User: The target is the bacterial transcriptional regulator BlaI.

Target sequence: MARPKAEQPTPGELEILKVLWERGSPATVRDVMDILNGRQEPARAYTSVMSLMNVMAEKGLLRRSPHGRAFLYEPATPRDRTLRSLLGETLERAYEGSASLLVAHLLDQSAPTAEELGRIRSLLDEYESRSSEEPQQGGAPCRRPRTKRSSG

Starting binder sequence: QSYYSSKELEEALKENASIMLEILKELAEDNPYLMEKKDEFERRFDDAARRGDEKAMMSVFDELVRFLAEN

Backbone model:
């Protein structure tokens, strides 16, 4: 049986992943539906949420296991890995690897607060410190927040 | 990995397959091809269930899920 190509979650699938990441434990379709319906209108039908969650399991976005007469679902991949993959795909496909263009558009779009700008500035400063100590390879650099080292 | 019994898996498969087949039936209301597929999936699943063939039941269920994703 051929599996579909690498799975990027659709917007609706991402909403379900966010529910499951926040919950932090396996959930039934009804558990997920109840949370989604507490957030937005119009209310989603049970069968719609069920169909989507089973499609997500077939695509490999969720793991599915039996519990009584129902299935329990949980994300197949950790949150950070999924988010990094979505960002990396956007950077490569839409921005042709241009981090500066992506950041420019991000700032224009999100209009970050002064507090958030300060955090972004700190991240840039920390990256520059690492770059002066560690040579970069061509291709996709590793974006480590920092390295713990002995003073010395 | 979850710990579960063979009976638990069968019960979950029967319940979820029933719901998925009802969804397909609703989609098929004005589409004879989809109605024929619904009847085919239902027959195959029921046959596997009568035999107690969990592997066949799971296979039909996953195929039904994939079919609904494509249609």
């Amino acid at each position: 049986m051929a599996r579909p190509k690498a799975e990027q979650p659709t917007p609706g699938e991402l909403e379900i992943l966010k529910v499951l990441w926040e919950r932090g434990s396996p959930a039934t379709v009804r558990d997920v539906m109840d949370i989604l319906n507490g957030r937005q209108e119009p209310a989603r039908a049970y069968t719609s949420v069920m169909s989507l969650m089973n499609v997500m399991a077939e695509k490999g976005l969720l793991r599915r296991s039996p519990h009584g007469r129902a299935f329990l679902y949980e994300p197949a991949t950790p949150r950070d890995r999924t988010l990094r993959s979505l960002l990396g795909e956007t950077l490569e496909r839409a921005y042709e690897g241009s981090a500066s263009l992506l950041v420019a558009h991000l700032l224009d779009q999100s209009a970050p607060t002064a507090e958030e700008l300060g955090r972004i500035r700190s991240l840039l400063d920390e990256y520059e410190s690492r770059s002066s100590e560690e040579p970069q390879q061509g291709g996709a650099p590793c974006r480590r927040p920092r390295t713990k080292r002995s003073s010395g | 990995q979850s710990y579960y019994s063979s009976k638990e898996l069968e019960e979950a498969l029967k319940e979820n397959a029933s719901i998925m087949l009802e969804i397909l039936k609703e989609l098929a209301e004005d589409n004879p091809y989809l109605m024929e597929k619904k009847d085919e999936f239902e027959r195959r699943f029921d046959d596997a269930a009568r035999r107690g063939d969990e592997k066949a039941m799971m296979s039909v269920f996953d195929e039904l899920v994939r079919f609904l994703a494509e249609n």

Expert: Every structure and effect on binding described here is a computational prediction, not a measurement.

User: Round 1 is Met20→Gln, in the binder's first helix, where the methionine rests against target Met50. What happens?

Expert: Predicted binding is about the same, so the starting design stays. Gln20 only grazes target Met50, while binder Glu11 gains a salt bridge to target Arg69. The loss and gain may offset each other.

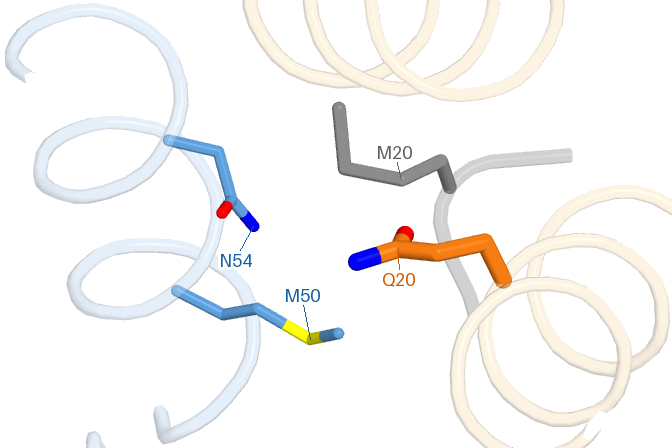
Met20→Gln near target Met50 and Asn54, with the old side chain gray, the new one orange and target residues blue. Dashes in these pictures mark polar contacts in a single prediction; the text follows the consensus of the predictions, so the two can differ.

User: Round 2 is Leu9→Phe/Asp62→Glu. Leu9, in the first helix, touches target Pro66. Asp62, in the third, forms a salt bridge with target Arg64 and lies near the like-charged target Glu58.

Expert: The pair is predicted to bind more weakly and is dropped. No reliable binding arrangement emerges, so the contacts offer no explanation. Both side chains grow, but either could be responsible.

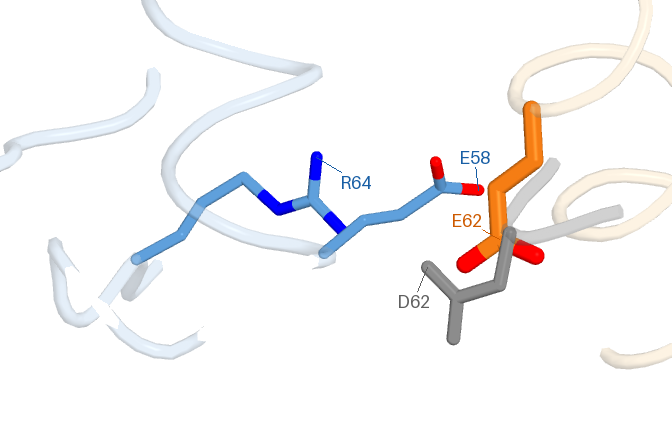
Asp62→Glu with target Glu58 and Arg64.

User: What about round 3, Val65→Asn? This third-helix valine lies against target Asn54 and Glu58.

Expert: It is predicted to bind much more tightly and becomes the best design so far. Asn65 hydrogen-bonds to the backbone of target Ser51 and to target Asn54. Binder Phe61 also reaches target Asn54 and binder Asp62 settles against target Glu58, though binder Asn16 leaves target Met50. An amide probably suits this polar stretch of helix because it can donate and accept hydrogen bonds, which valine's side chain cannot.

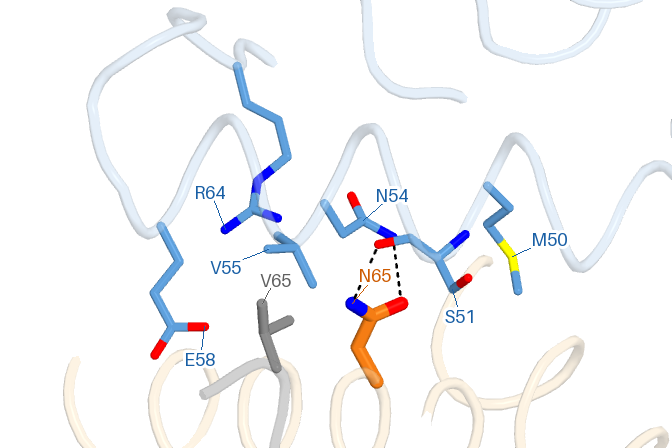
Val65→Asn with target Ser51, Asn54, Val55 and Glu58.

User: Round 4 adds Met20→Leu/Arg66→Gln to that design. Met20 touches target Met50, and Arg66, in the third helix, has a salt bridge to target Glu58.

Expert: This is computed to be strongly unfavorable and is not kept. Leu20 still meets target Met50, as binder Asn16 now does too, but Gln66 merely brushes target Val55 and Glu58. Binder Asn65 also loses its bond to the target's Ser51 backbone. The missing salt bridge is a plausible cause, though the leucine may contribute.

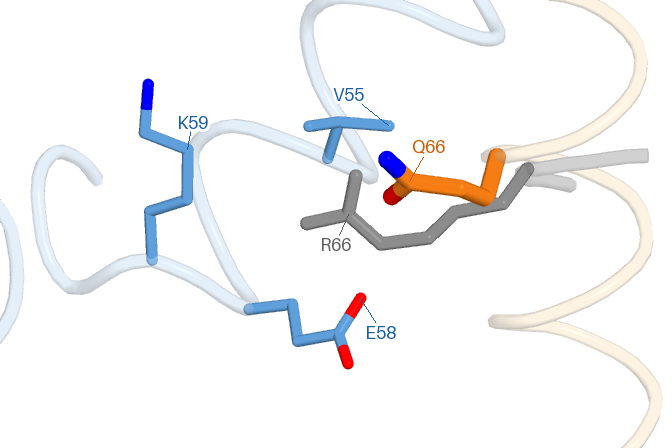
Arg66→Gln with target Val55, Glu58 and Lys59.

User: Round 5 is Glu8→Phe/Asp62→Ala. Glu8, in the first helix, touches target Pro66, and Asp62 contacts target Glu58 while pairing with target Arg64.

Expert: Much weaker binding is predicted, and both are discarded. The binder's placement is too uncertain to read contacts from. Alanine cannot form a salt bridge and phenylalanine puts a greasy ring in place of a charge, but their effects cannot be separated.

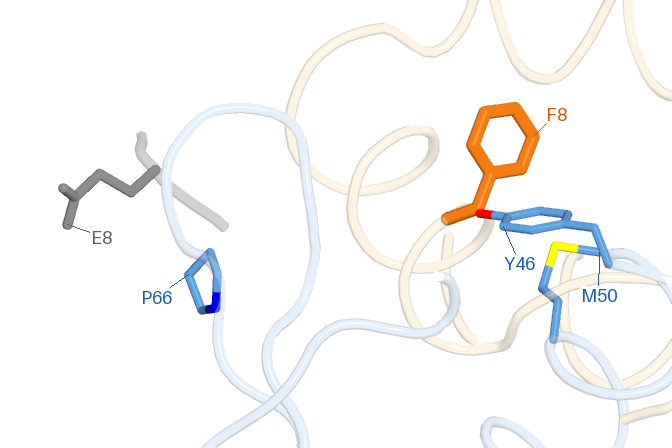
Glu8→Phe, laid onto the earlier design's pose, with target Tyr46, Met50 and Pro66.

User: In round 6 the mutation is Leu9→Val. In the best design so far, Leu9 touches both Pro66 and Phe71 of the target.

Expert: The variant is predicted to bind far more weakly, so leucine stays. Val9 keeps target Pro66 but no longer reaches Phe71. Leucine's extra length seems to matter for covering this hydrophobic patch on the target's strands, and valine is also a poorer helix former.

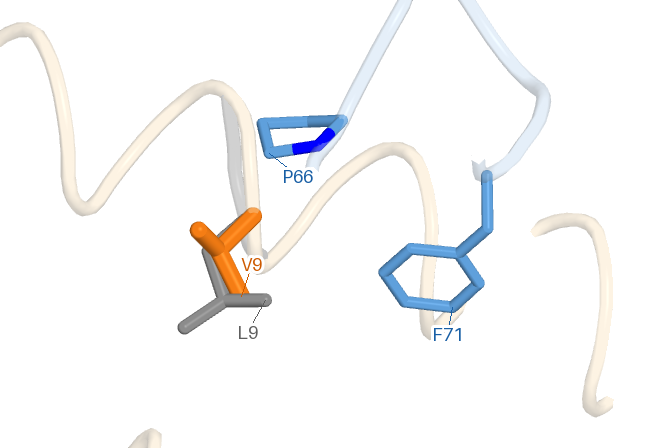
Leu9→Val with target Pro66 and Phe71.

User: How does round 7, Ile23→Glu/Asp62→Asn, fare? Ile23, in the first helix, touches target Thr47, and Asp62 still sits between target Glu58 and Arg64.

Expert: It is predicted to bind more tightly, and both mutations are carried forward. Glu23 keeps the contact with target Thr47. Asn62 stays against target Glu58, shedding both the like-charge repulsion and the salt bridge to target Arg64. Binder Ile19 gains target Tyr46 and Met50, while binder Asn16 loses a hydrogen bond to the target's Arg69 backbone. Relief of repulsion might help, but neither mutation can be credited alone.

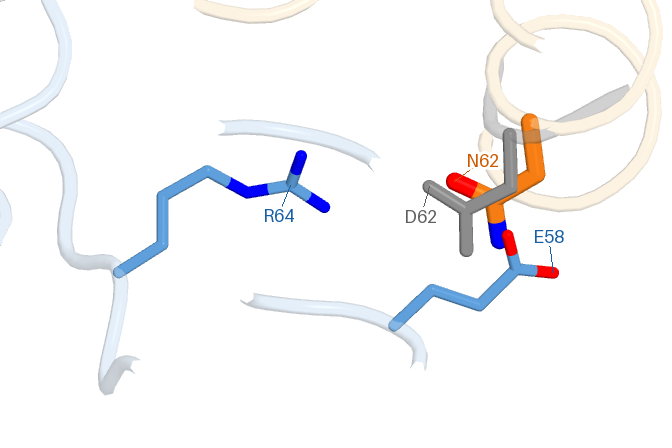
Asp62→Asn with target Glu58 and Arg64.

User: Round 8 is Leu9→Asp/Ile19→Val, both in the first helix. Leu9 covers target Pro66 and Phe71, and Ile19 lies on target Tyr46 and Met50.

Expert: The computed effect is very unfavorable, and the pair is set aside. Val19 keeps both partners, whereas Asp9 retains only target Pro66. Losing target Phe71 echoes round 6, and a charge is ill suited to a hydrophobic patch, so position 9 is the likelier cause, though it is not isolated.

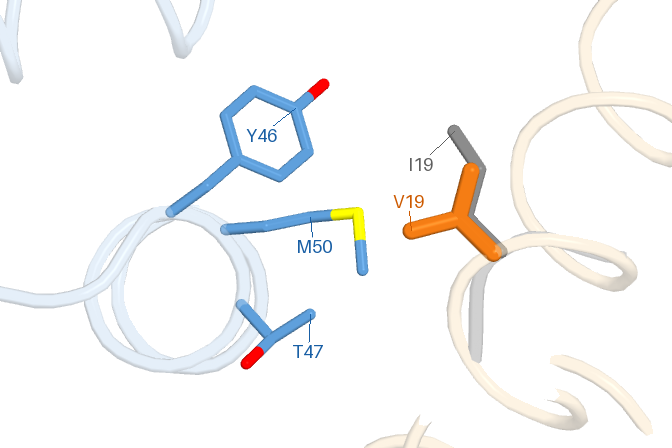
Ile19→Val with target Tyr46, Thr47 and Met50.

User: Round 9 brings Met20→Leu/Phe61→Leu. Met20 contacts target Met50, and Phe61, in the third helix, contacts target Asn54 and Phe71.

Expert: This one is predicted to bind much more weakly and is left behind. Leu20 holds on to target Met50, but Leu61 loses both partners and only skims target Arg64. Binder Asn16 gains a hydrogen bond to target Asn54, while binder Asn65 loses its bond to the target's Ser51 backbone. The aromatic ring probably fills space that leucine cannot. However, Leu20 and that lost bond also appeared in round 4, so position 20 may share the blame.

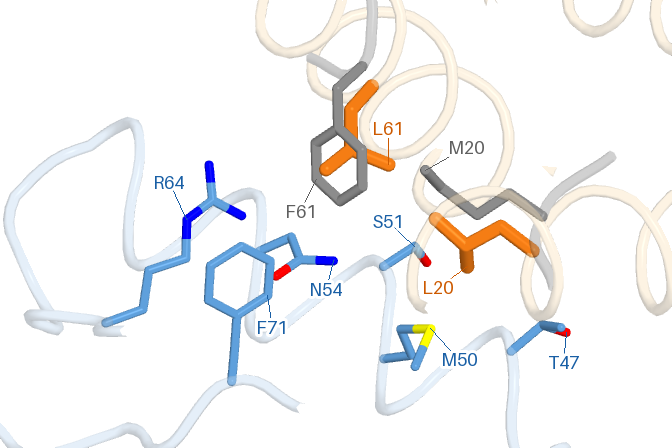
Met20→Leu/Phe61→Leu with target Met50, Ser51, Asn54, Arg64 and Phe71.

User: And round 10, Arg66→Glu? The arginine touches target Val55 and pairs with target Glu58.

Expert: Predicted binding is weaker, so Arg66 remains. Glu66 loses target Val55 and puts a negative charge near target Glu58. Turning attraction into repulsion is the likely cost.

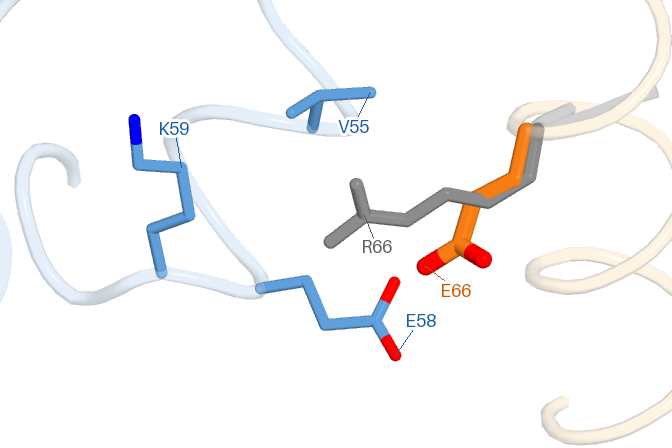
Arg66→Glu with target Val55, Glu58 and Lys59.

User: Round 11 is Glu8→Asn/Leu13→Trp. Glu8 touches target Pro66, and Leu13, further along the first helix, touches target Phe71.

Expert: Together they are computed to be highly unfavorable, and neither is kept. Asn8 still meets target Pro66, and Trp13 reaches target Arg64 as well as Phe71. Yet binder Tyr4 comes away from target Ser65 and Pro66, and binder Asn65 loses its hydrogen bond to target Asn54. The bulky tryptophan may shift the binder, although Asn8 could also matter.

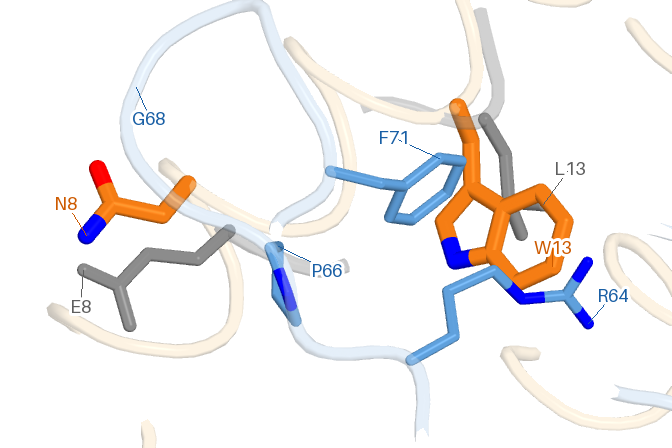
Glu8→Asn/Leu13→Trp with target Arg64, Pro66, Gly68 and Phe71.

User: Round 12 is Ala12→Arg/Asn65→Val. Ala12, in the first helix, sits against target Pro66 and Phe71, and Asn65 hydrogen-bonds to target Asn54 and the Ser51 backbone.

Expert: The design is predicted to bind far more weakly and is discarded, with no dependable model of the complex. Valine undoes the favorable mutation of round 3, and arginine may be too large for alanine's space. Either could account for the loss.

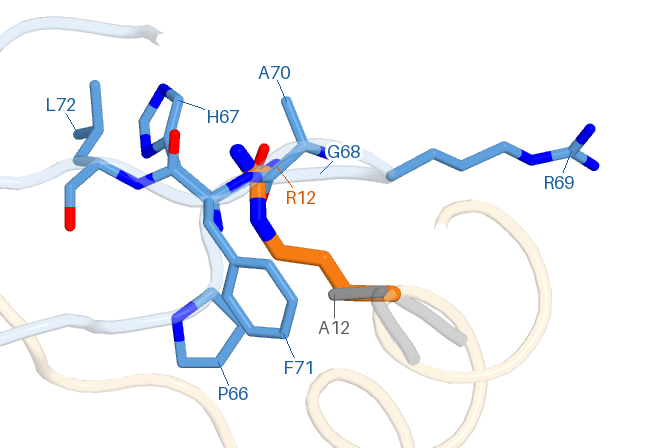
Ala12→Arg, laid onto the earlier design's pose, with target Pro66, Arg69 and Phe71.

User: Round 13 returns to Met20→Gln, now on the design carrying Glu23, Asn62 and Asn65. Met20 still touches target Met50.

Expert: Here it is predicted to bind more tightly, giving a new best design so far. Gln20 lies against target Thr47 and Met50 and hydrogen-bonds to the Thr47 backbone and to Ser51. Binder Asn16 regains its bond to the target's Arg69 backbone, and target Arg64 gains a contact with binder Met58 and a hydrogen bond with binder Asn62. Binder Asn65 loses its hydrogen bonds but stays in contact. Since this mutation was neutral in round 1, the intervening mutations probably position the glutamine to reach its polar partners.

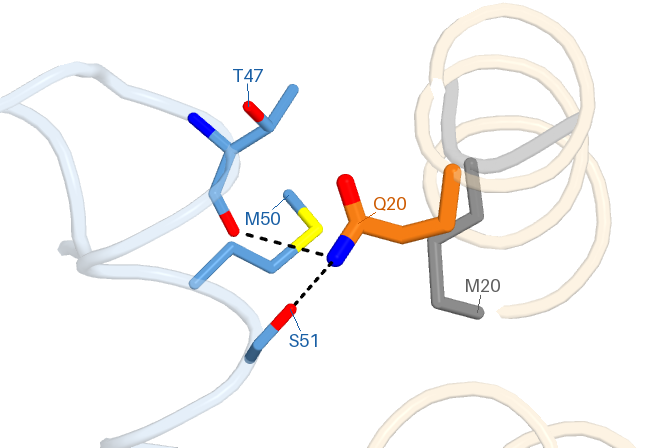
Met20→Gln with target Thr47, Met50 and Ser51.

User: Round 14 is Ser59→Lys/Ala69→Val, both in the third helix. Ser59 has no consistent contact with the target, and Ala69 lightly brushes target Ser51 and Val55.

Expert: Predicted binding hardly changes, and the pair is not adopted. Lys59 also stays clear of the target. Val69 sits more firmly against target Ser51 and Val55, but binder Arg66 loses its close fit against target Glu58, perhaps cancelling the gain.

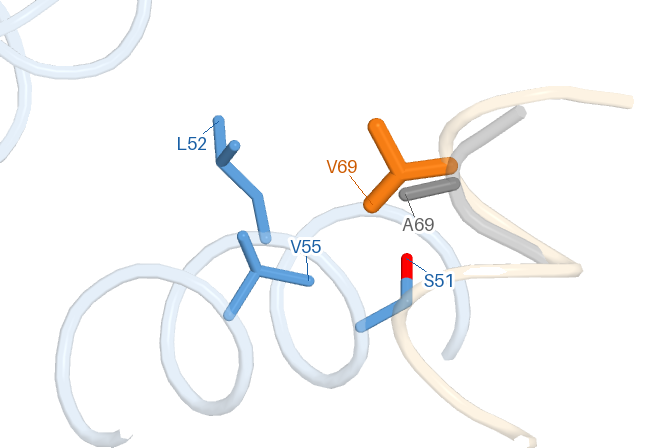
Ala69→Val with target Ser51, Leu52 and Val55.

User: What does Tyr33→Arg do in round 15? The tyrosine is in the second helix and makes no lasting target contact.

Expert: It is computed to be about neutral, so Tyr33 stays. Arg33 does not engage the target either, which probably explains why the added charge matters little.

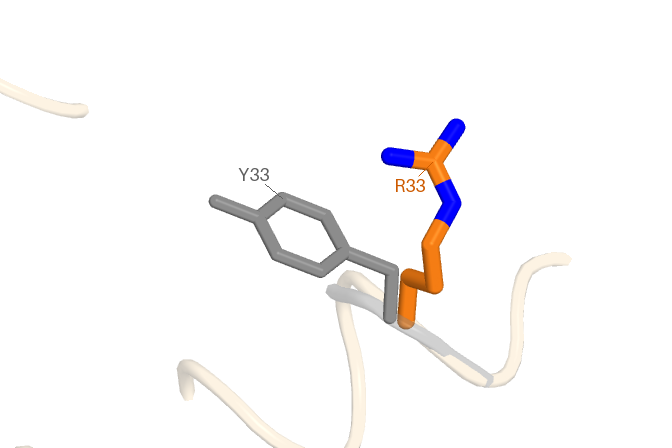
Tyr33→Arg, with no target residue close enough to be drawn.

User: Round 16 is Asn16→Met. This first-helix asparagine touches target Met50 and Phe71 and hydrogen-bonds to the target's Arg69 backbone.

Expert: Far weaker binding is predicted, and Asn16 is retained. The variant has no trustworthy bound position, so the reason is uncertain. Methionine might seem suited to those hydrophobic neighbors, but it is longer and lacks the amide for that hydrogen bond.

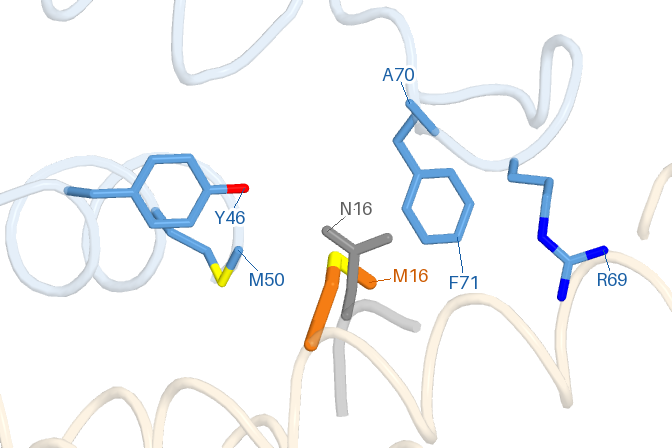
Asn16→Met with target Tyr46, Met50, Arg69 and Phe71.

User: Round 17 is Arg66→Asn, where the arginine lies against target Glu58 and forms a salt bridge with it.

Expert: The mutation is computed to be unfavorable and is dropped. Asn66 hydrogen-bonds to target Glu58, but a short neutral amide apparently cannot replace a long, positive side chain. That fits the glutamine and glutamate variants, which also lacked the salt bridge.

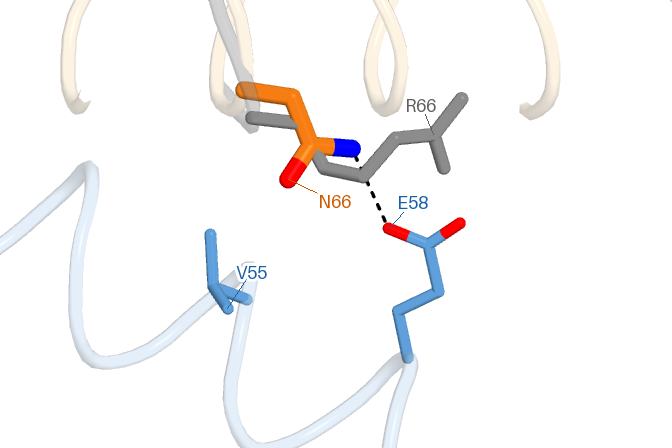
Arg66→Asn with target Val55 and Glu58.

User: Round 18 is Glu36→Arg/Asn62→Asp. Glu36, in the second helix, has no regular target partner. Asn62 touches target Glu58 and hydrogen-bonds to target Arg64.

Expert: The prediction is essentially unchanged, so the best design so far stands. Arg36 stays off the interface. Asp62 restores both the salt bridge to target Arg64 and the repulsion with target Glu58, and binder Phe61 loses target Phe71. The charge effects may roughly balance, which cautions against crediting round 7 to Asn62 alone.

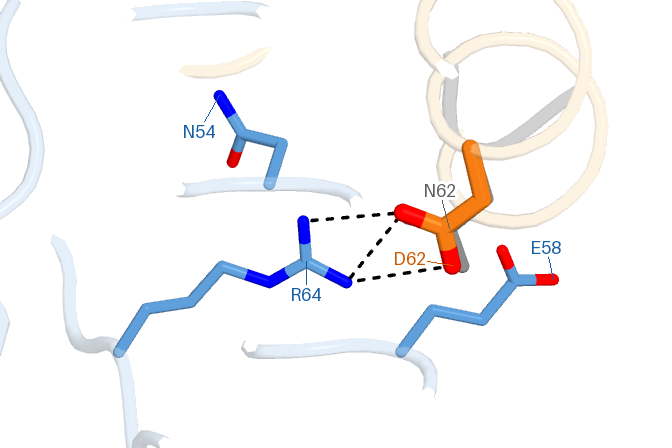
Asn62→Asp with target Asn54, Glu58 and Arg64.

User: Round 19 is Phe41→Leu, at a second-helix position with no persistent target contact.

Expert: It is predicted to bind about as well as before and is not carried forward. Leu41 is likewise away from the target, and the smaller hydrophobic side chain seems to be tolerated.

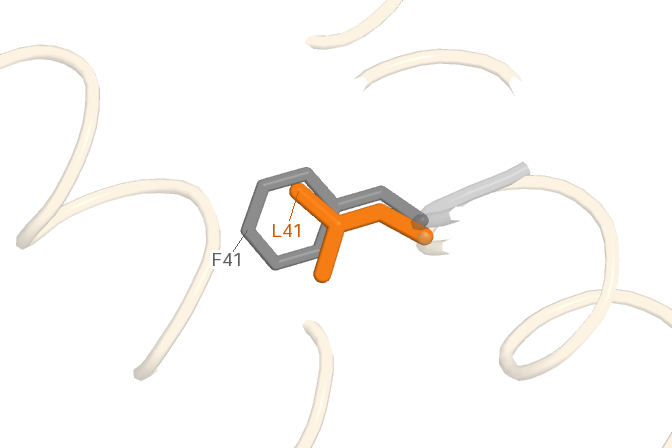
Phe41→Leu, with no target residue near enough to be shown.

User: Which design is best overall?

Expert: The one from round 13, carrying Met20→Gln/Ile23→Glu/Asp62→Asn/Val65→Asn. It is predicted to bind much more tightly than the starting design, with a confidently modelled interface.

Final binder sequence: QSYYSSKELEEALKENASIQLEELKELAEDNPYLMEKKDEFERRFDDAARRGDEKAMMSVFNELNRFLAEN

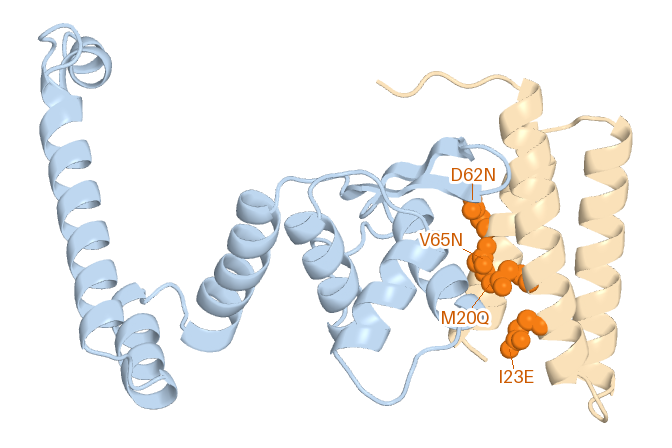
The whole final complex, with the target pale blue, the binder pale orange and the side chains that differ from the start as orange spheres.

User: What does this target want from a binder?

Expert: The predictions favor an interface carried by the binder's first and third helices. Around target Pro66 and Phe71, they favor closely fitted hydrophobic side chains, with Leu9 long enough to reach both. Binder Ala12, Leu13 and Phe61 also cover target Phe71, and variants replacing them fared poorly, though always with a second mutation.

Along the target helix bearing Thr47, Met50, Ser51 and Asn54, the predictions favor amides: binder Asn16, which also bonds to the target's Arg69 backbone, Asn65, and Gln20, which helped only after other mutations were in place. Target Glu58 is best met by a long, positive side chain, binder Arg66. Binder position 62, between target Glu58 and Arg64, appears to accept asparagine or aspartate, and Glu23 is supported only as part of a pair.

The predictions argue against shortening binder Leu9, putting a hydrophobic side chain at binder position 16, or removing or reversing the charge of binder Arg66. Added bulk near target Pro66 and Phe71 looks risky, and the second-helix mutations, away from the target, offer no predicted gain.